# Minibinder interactions with methylglyoxal synthase

The target was methylglyoxal synthase from Parafilimonas.

Target sequence: MNKIKHIAIIASPDNKTDLIEWSYFNKDALAKHEILASGNTANILEGTLNKKVNVSESGKPGEYSALRNLIEENKIDALIMFNDAEEIMHNRSLYGILETAIKNNIIIATNRTTADFVINSKLIDNEYKVSTDEKKIANKNTFTVAKTYPLAKAS

Starting binder: MSEEVERFIEQIHREVRDKGWEPEDALLLAFFKLMDASPGISEEELDALFDEMYAAVGLDPSDTEAFEALKRRVRDGLRLFKEMRRRRRRR

Backbone model:
């Protein structure tokens, strides 16, 4: 059975055309998952996906505290950002979201090409975590922290 | 102007008026929907429709940079649609 992922999407106004094209051409893949967005990004996605998306609590424009909390609570599986690097560097809220996503080791795409790879990957449709059994997931961040690369083992 | 084009223009106006979309965004989405509905549309047909609809929704073609940028995105979308359809036929 495919695993439903919670995917947060952020886009700046300067990247709205990429957001429109990406989301429309991937709408069937995106429809399999729960989408979270806010502001104009949510407005665009509801049009391209032809469905309601989950809207983060309204806050001040450019404020992402609700999304940041969801990432810290392991409620977001992937963060897709259509933002320029300079914008991220000079916006403490955007940088903070990215930093939190990195710290929590979730899927991150910061450009259009990576977003295409993420949404079309077999891994997005399946449980990715090594500890997919309920007891192992509940018991241990050890599997999360001690995840090894398959190639690290001597065959 | 055909009745089909008038219907797309009405849809664009509805999205701008009711959902607060910018006209260029609504036009782009309308073209992606058109490509879905008309999988055999040629580049020449697409270009002609774009020129007609761009002006019809109140956008200014004399703003050459904006006009050509959006037209390029519509053409890029057509290539993407053709590639997606080719992959489906390989099954």
């Amino acid at each position: 059975m495919n695993k439903i992922k919670h995917i947060a999407i952020i886009a700046s106004p300067d990247n709205k055309t990429d957001l429109i094209e990406w989301s429309y051409f991937n709408k069937d893949a995106l429809a399999k998952h729960e989408i979270l967005a806010s502001g104009n990004t949510a407005n665009i996605l509801e049009g391209t996906l032809n469905k309601k998306v989950n809207v983060s609590e309204s806050g001040k424009p450019g404020e992402y505290s609700a999304l940041r909390n969801l990432i810290e609570e392991n409620k977001i599986d992937a963060l897709i950002m259509f933002n320029d690097a300079e914008e991220i560097m000079h916006n403490r809220s955007l940088y903070g979201i990215l930093e939190t996503a990195i710290k929590n080791n979730i899927i991150i795409a910061t450009n259009r090409t990576t977003a295409d790879f993420v949404i079309n990957s077999k891994l997005i449709d399946n449980e990715y975590k090594v500890s997919t059994d309920e007891k192992k997931i509940a018991n241990k961040n050890t599997f999360t922290v001690a995840k090894t690369y398959p190639l690290a083992k001597a065959s | 102007m055909s009745e089909e084009v008038e219907r797309f223009i009405e849809q664009i106006h509805r999205e701008v008026r009711d959902k607060g979309w910018e006209p260029e965004d609504a036009l782009l989405l309308a073209f992606f929907k058109l490509m879905d509905a008309s999988p055999g549309i040629s580049e020449e047909e697409l270009d002609a429709l774009f020129d007609e609809m761009y002006a019809a929704v109140g956008l200014d073609p004399s703003d050459t940079e904006a006009f050509e940028a959006l037209k390029r995105r519509v053409r890029d979308g057509l290539r993407l649609f053709k590639e997606m359809r080719r992959r489906r036929r390989r099954r």

All structures and binding effects here are model predictions, and experiments might show something different.

## The surface around target Y24 and F25

Step 1 changed binder D to L at position 36 and L to M at position 80, and the variant ranked worse than the starting design, which remained the current lead. On helix 2, D36 had formed a hydrogen bond with target Y24 and a salt bridge with K27; leucine kept only the packing against Y24. On helix 4, M80 left target F25 and merely grazed E21 and R112. Either loss could have mattered. The salt bridge from binder E24 to target K16 also disappeared.

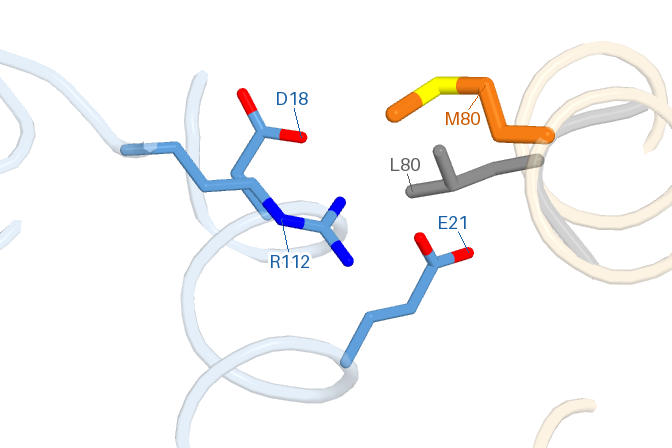
L to M at position 80 near target D18, E21 and R112, with the old binder laid onto the new pose (old side chain gray, new one orange, target residues blue). Dashes in these pictures mark polar contacts in a single prediction; a bond that most other predictions lack is treated as absent in the text.

In step 2, F to S at position 32 and F to M at position 81 were together expected to hurt binding. Binder F32 had reached from helix 2 across target I20, E21, Y24 and F25, whereas serine met only the aromatic pair. M81, on helix 4, kept target F25 but lost Y24. Binder L28 gained contact with target E21, apparently too little to replace the lost ring surface.

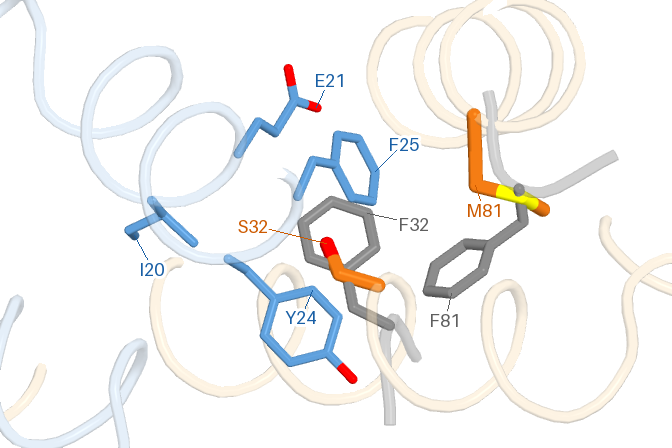
F to S at position 32 and F to M at position 81, with target I20, E21, Y24 and F25.

Step 3 combined L to M at position 59 with F to H at position 81 and ranked about level with the current lead, so neither was kept. Binder position 59, in a loop, had no lasting target contact in either form. H81 stayed against target F25 but lost Y24, and the bridge from binder E24 to target K16 vanished here too. Neither lost contact seemed essential, which pointed to position 32 as the likelier problem in step 2.

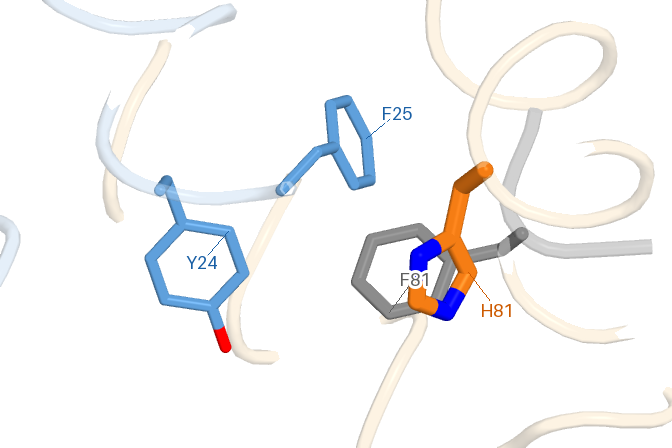
F to H at position 81, beside target Y24 and F25.

With K to G at position 33 and F to Y at position 81, step 4 was expected to be a much weaker binder. Binder K33 had lain against target Y24, which glycine only brushed. Y81 retained just target F25, and binder F32 gained a backbone hydrogen bond to target Y24. Glycine may have both removed useful packing and loosened helix 2, although a cost from the tyrosine could not be excluded.

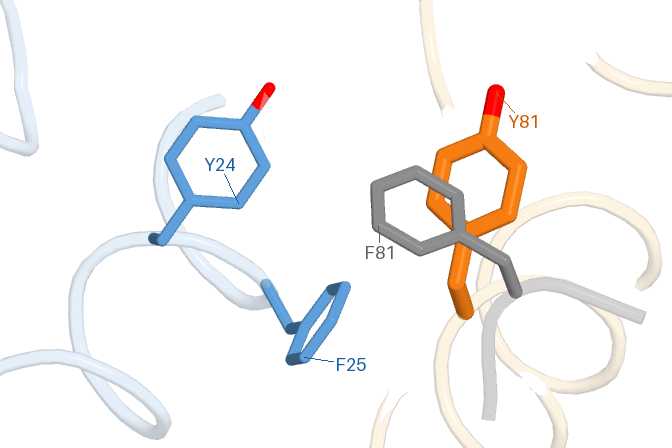
F to Y at position 81, beside target Y24 and F25.

## The patch at target N43, I44 and G47

Step 5 made K to Q at position 19 and W to H at position 21, and it ranked far worse. Binder K19, on helix 1, had made a backbone hydrogen bond with target N43, while Q19 held no consistent contact. In the following loop, W21 had covered target I44 and G47, but the smaller, more polar histidine only skimmed N43. Binder L29 picked up target G47, yet most of the hold on this patch was gone.

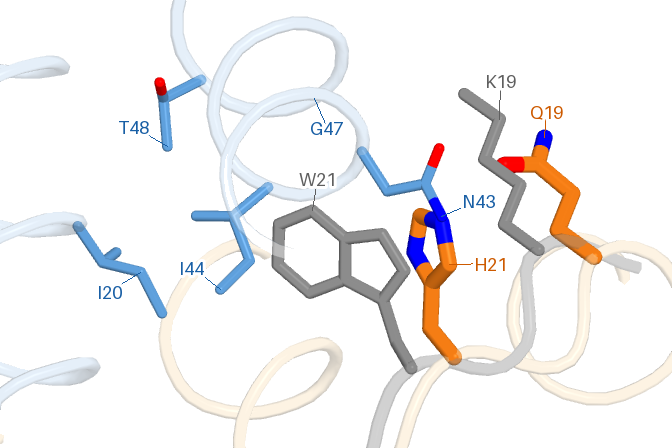
W to H at position 21 and K to Q at position 19, with target I20, N43, I44, G47 and T48.

The mutations of step 6, W to M at position 21 and F to Y at position 81, gave a design expected to bind more weakly. M21 preserved the contact with target I44 but not G47, which binder L29 touched instead. Y81 again kept target F25 and lost Y24. A flexible methionine probably covered the patch less well than a broad indole ring, though the two mutations were not separated.

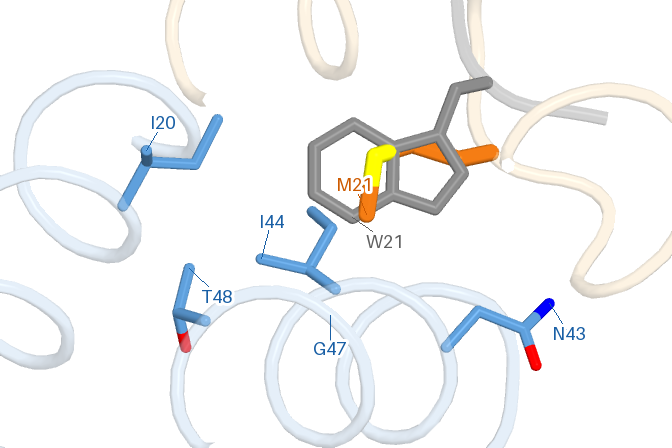
W to M at position 21, with target I20, N43, I44, G47 and T48.

## Helix 2 and the charged residues around it

Step 7 introduced L to P at position 29 and F to V at position 32, a pair expected to hurt binding severely. The variant could not be placed reliably on the target, so its contacts were unknown. In the current lead, binder L29 rested against target Y24 and T48, one helical turn from F32. Proline tends to disrupt helices and valine is much smaller than phenylalanine, so both shape and packing may have suffered.

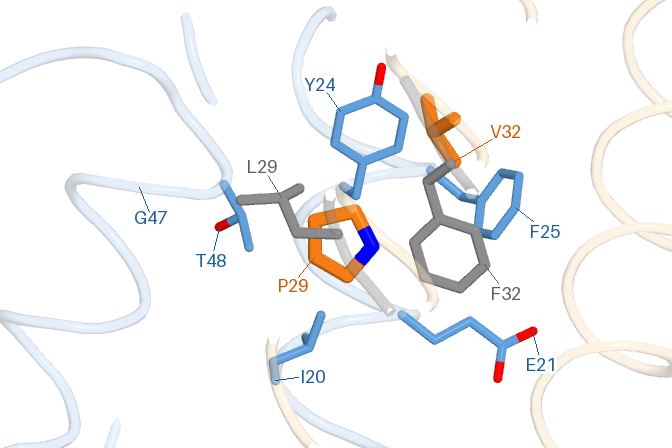
F to V at position 32 and L to P at position 29, laid onto the earlier design's pose, with target I20, E21, Y24, F25, G47 and T48.

For step 8, the binder received L to F at position 29 and R to K at position 73, and it ranked much worse. Its placement was again uncertain. Binder R73, on helix 4, had touched target T17 and formed salt bridges with D18 and E21, despite the nearby positive R112. Lysine might have spanned those acids less well, or phenylalanine might have crowded position 29, but the prediction could not settle this.

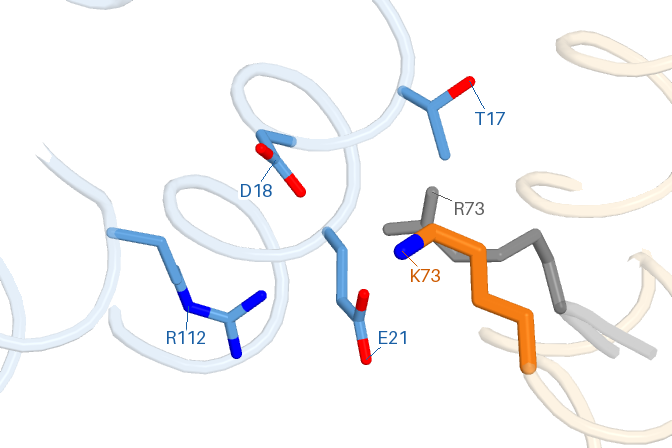
R to K at position 73, near target T17, D18, E21 and R112.

Step 9, E to D at position 22 with L to M at position 29, was expected to be a far weaker binder. The binder's loop residue 22 went from a glancing contact with target K16 to a salt bridge, while binder E24 lost its own bridge to that lysine. M29 met target Y24 and T48 just as leucine had. These modest changes did not explain so large a drop.

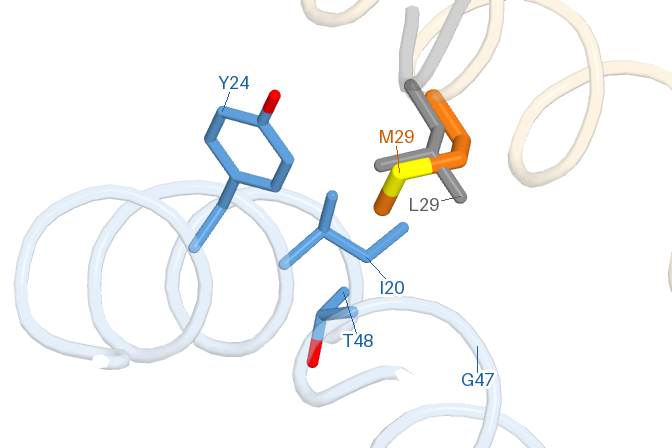
L to M at position 29, with target I20, Y24, G47 and T48.

Step 10 paired K to Q at position 19 with L to M at position 29 and ranked far below the current lead. This time Q19 kept the backbone hydrogen bond to target N43, and M29 added G47 to its contacts with target Y24 and T48. The contacts again offered little explanation. Methionine's recurrence suggested a preference for leucine's branched shape, but Q19 had also appeared in the poorly ranked step 5.

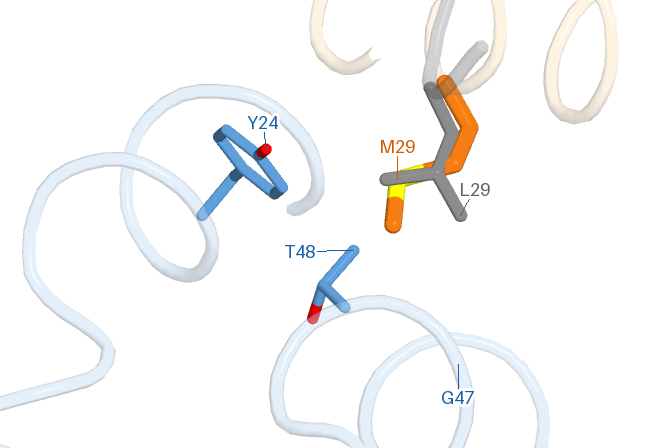
L to M at position 29, beside target Y24, G47 and T48.

In step 11, D to P at position 25 and R to I at position 73 were expected to hurt binding greatly. Binder D25, early in helix 2, had nestled against target K16 and I20 and paired with the lysine's charge; proline hardly reached either. I73 touched target T17 and E21 but could not form arginine's salt bridges. With the binder E24 bridge also absent, the loss of charge pairing was a plausible cause.

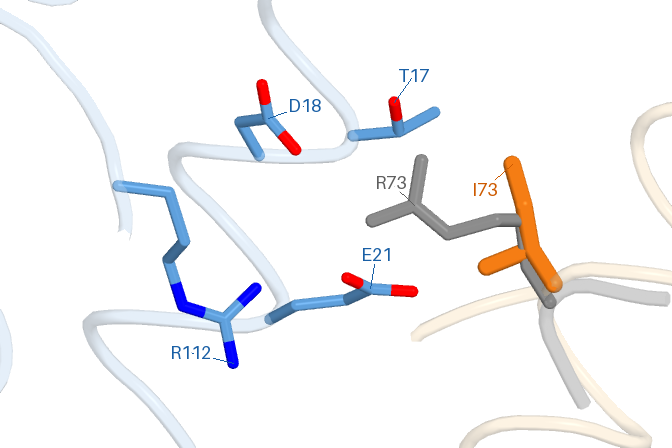
R to I at position 73, near target T17, D18, E21 and R112.

## The binder's position 21 and the contacts flanking it

Step 12 changed W to H at position 21 and D to W at position 36, and it ranked far worse. No dependable binding arrangement emerged. Histidine had already covered the target's I44 patch poorly in step 5, and a bulky, neutral tryptophan could not reproduce the salt bridge from binder D36 to target K27. Both mutations may have contributed.

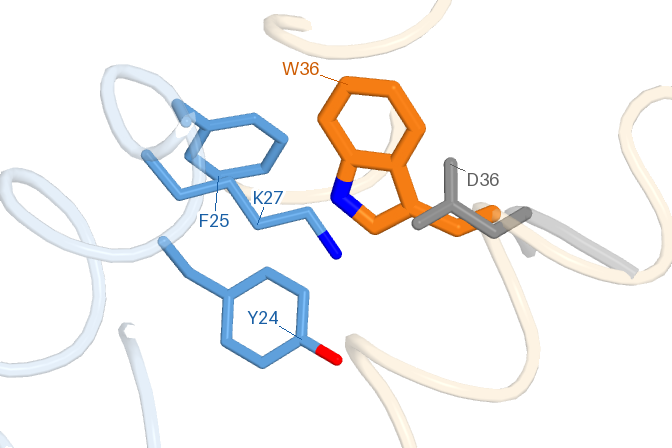
D to W at position 36, near target Y24, F25 and K27.

W to F at position 21 and F to Y at position 32 made step 13 a weaker binder in the predictions. F21 contacted target N43 and I44 but no longer G47. Y32 kept all of phenylalanine's partners and added a hydrogen bond to target E21. That bond did not rescue the pair, perhaps because the smaller ring at position 21 covered less surface, or because partly burying a hydroxyl carried its own cost.

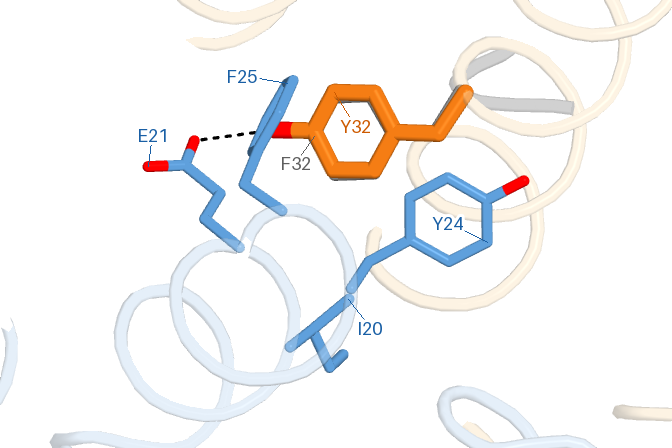
F to Y at position 32, with target I20, E21, Y24 and F25.

Step 14 brought K to Y at position 19 and W to D at position 21, which were expected to hurt binding badly. The modelled complex was too uncertain to read contacts from. A small, charged aspartate seemed a poor match for the nonpolar surface that binder W21 had covered at target I44 and G47. The tyrosine's share of the effect was unknown.

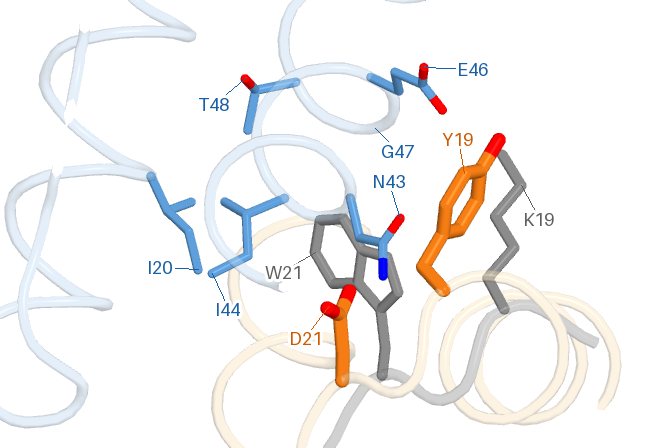
W to D at position 21 and K to Y at position 19, with target I20, N43, I44, E46, G47 and T48.

## The rim between target Y24 and G47

Step 15 combined K to R at position 33 with F to S at position 81 and was expected to be a stronger binder. It became the current lead, carrying both mutations forward. R33 still lay against target Y24, and its longer side chain added a hydrogen bond to the backbone of target G47. S81 kept only target F25, further evidence that a ring was dispensable there. The new bond may have helped, but neither mutation was tested alone.

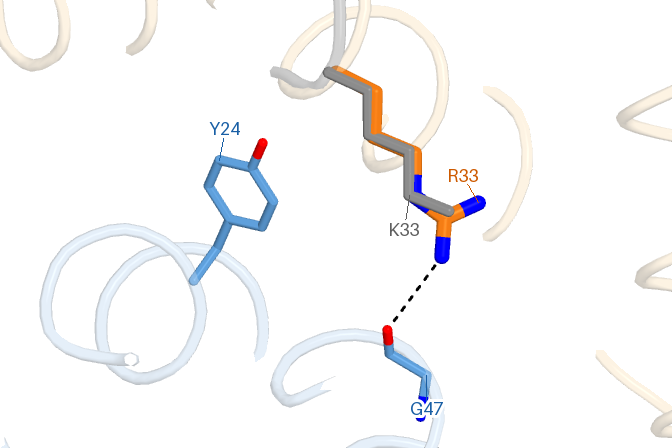
K to R at position 33, beside target Y24 and G47.

Step 16 added K to R at position 19 and S to G at position 62, with no appreciable change in rank, and neither was retained. R19 preserved the backbone hydrogen bond to target N43 and also leaned against G47, while binder W21 gained a hydrogen bond to the backbone of target N43. Position 62, in a binder loop, made no sustained target contact before or after. The extra interactions brought no net predicted benefit.

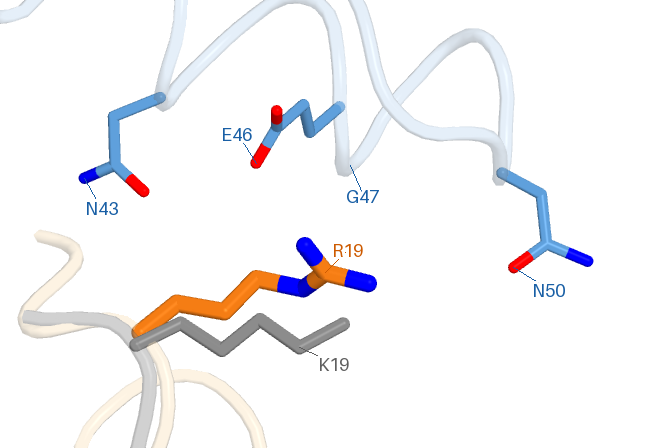
K to R at position 19, with target N43, E46, G47 and N50.

With I to T at position 9 and K to R at position 19, step 17 ranked about the same as the current lead, which stayed in place. Binder position 9, on helix 1, did not engage the target in either form. R19 once more held target N43 and touched G47. Similar results with different partner mutations suggested that arginine and lysine were roughly interchangeable here.

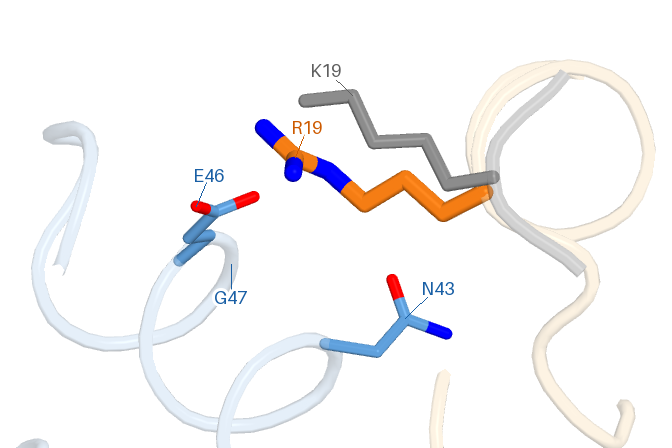
K to R at position 19, with target N43, E46 and G47.

Step 18 changed R to M at position 33 and L to V at position 46; it ranked better and became the current lead. M33 kept the packing against target Y24 but gave up the hydrogen bond to G47, so that bond was not required. V46, on binder helix 3, had no regular target contact, like the leucine before it. Binder W21 spread onto target I20 and T48, while L29 lost T48. A slight reseating that favored the tryptophan could explain the gain, though either mutation might have caused it.

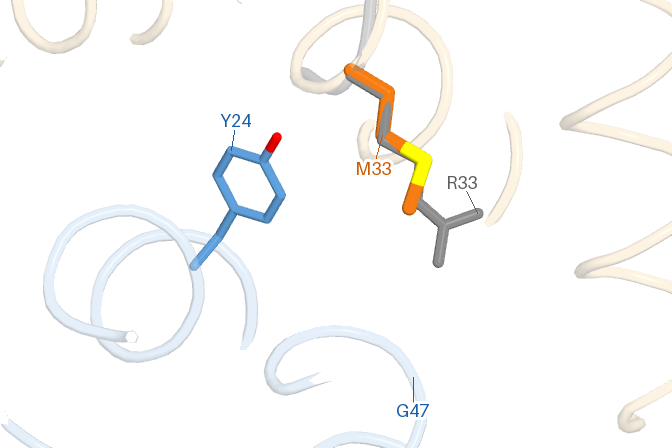
R to M at position 33, beside target Y24 and G47.

## The whole interface

The step 18 design was the best overall and was expected to be a much stronger binder than the start, with a confidently modelled interface. It differed by K to M at position 33, L to V at position 46 and F to S at position 81.

Final binder: MSEEVERFIEQIHREVRDKGWEPEDALLLAFFMLMDASPGISEEEVDALFDEMYAAVGLDPSDTEAFEALKRRVRDGLRLSKEMRRRRRRR

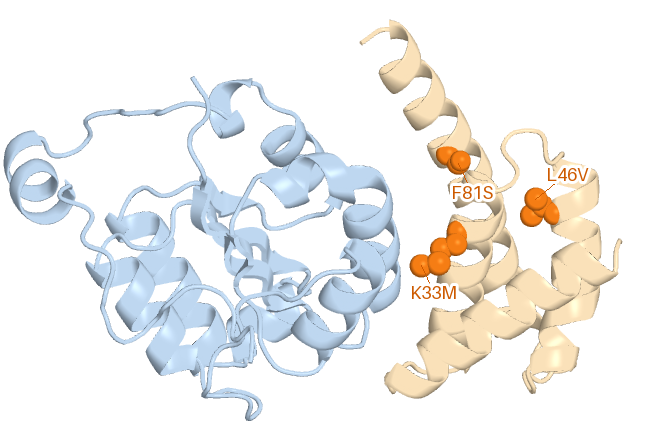
The final complex, with the target pale blue, the binder pale orange and the side chains that differ from the start shown as orange spheres.

The predictions favored broad nonpolar coverage of the target's helices. Binder W21 ended up spanning target I20, I44, G47 and T48, and every variant that replaced it ranked worse. So did every variant that replaced L29, against target Y24, or F32, across target I20, E21, Y24 and F25. Position 33 appeared to suit a long side chain lying along target Y24, with no need for a charge. Binder L80, S81 and M84 lined target F25, where a small residue at position 81 sufficed.

Around that center, the favored designs kept complementary charges: binder D25 with target K16, D36 with target K27 and the Y24 hydroxyl, and R73 with target D18 and E21. Lysine or arginine served at binder position 19, beside target N43. The final model also paired binder R88 with target D28, although R88 sat close to target K27 and binder D76 close to target E21, both untested like-charge pairings.

Since mutations always came in pairs, these preferences remained inferences. On that basis, the predictions argued against shrinking the aromatics at binder positions 21 and 32, putting proline or glycine in helix 2, or trading the salt bridges at positions 25, 36 and 73 for nonpolar side chains.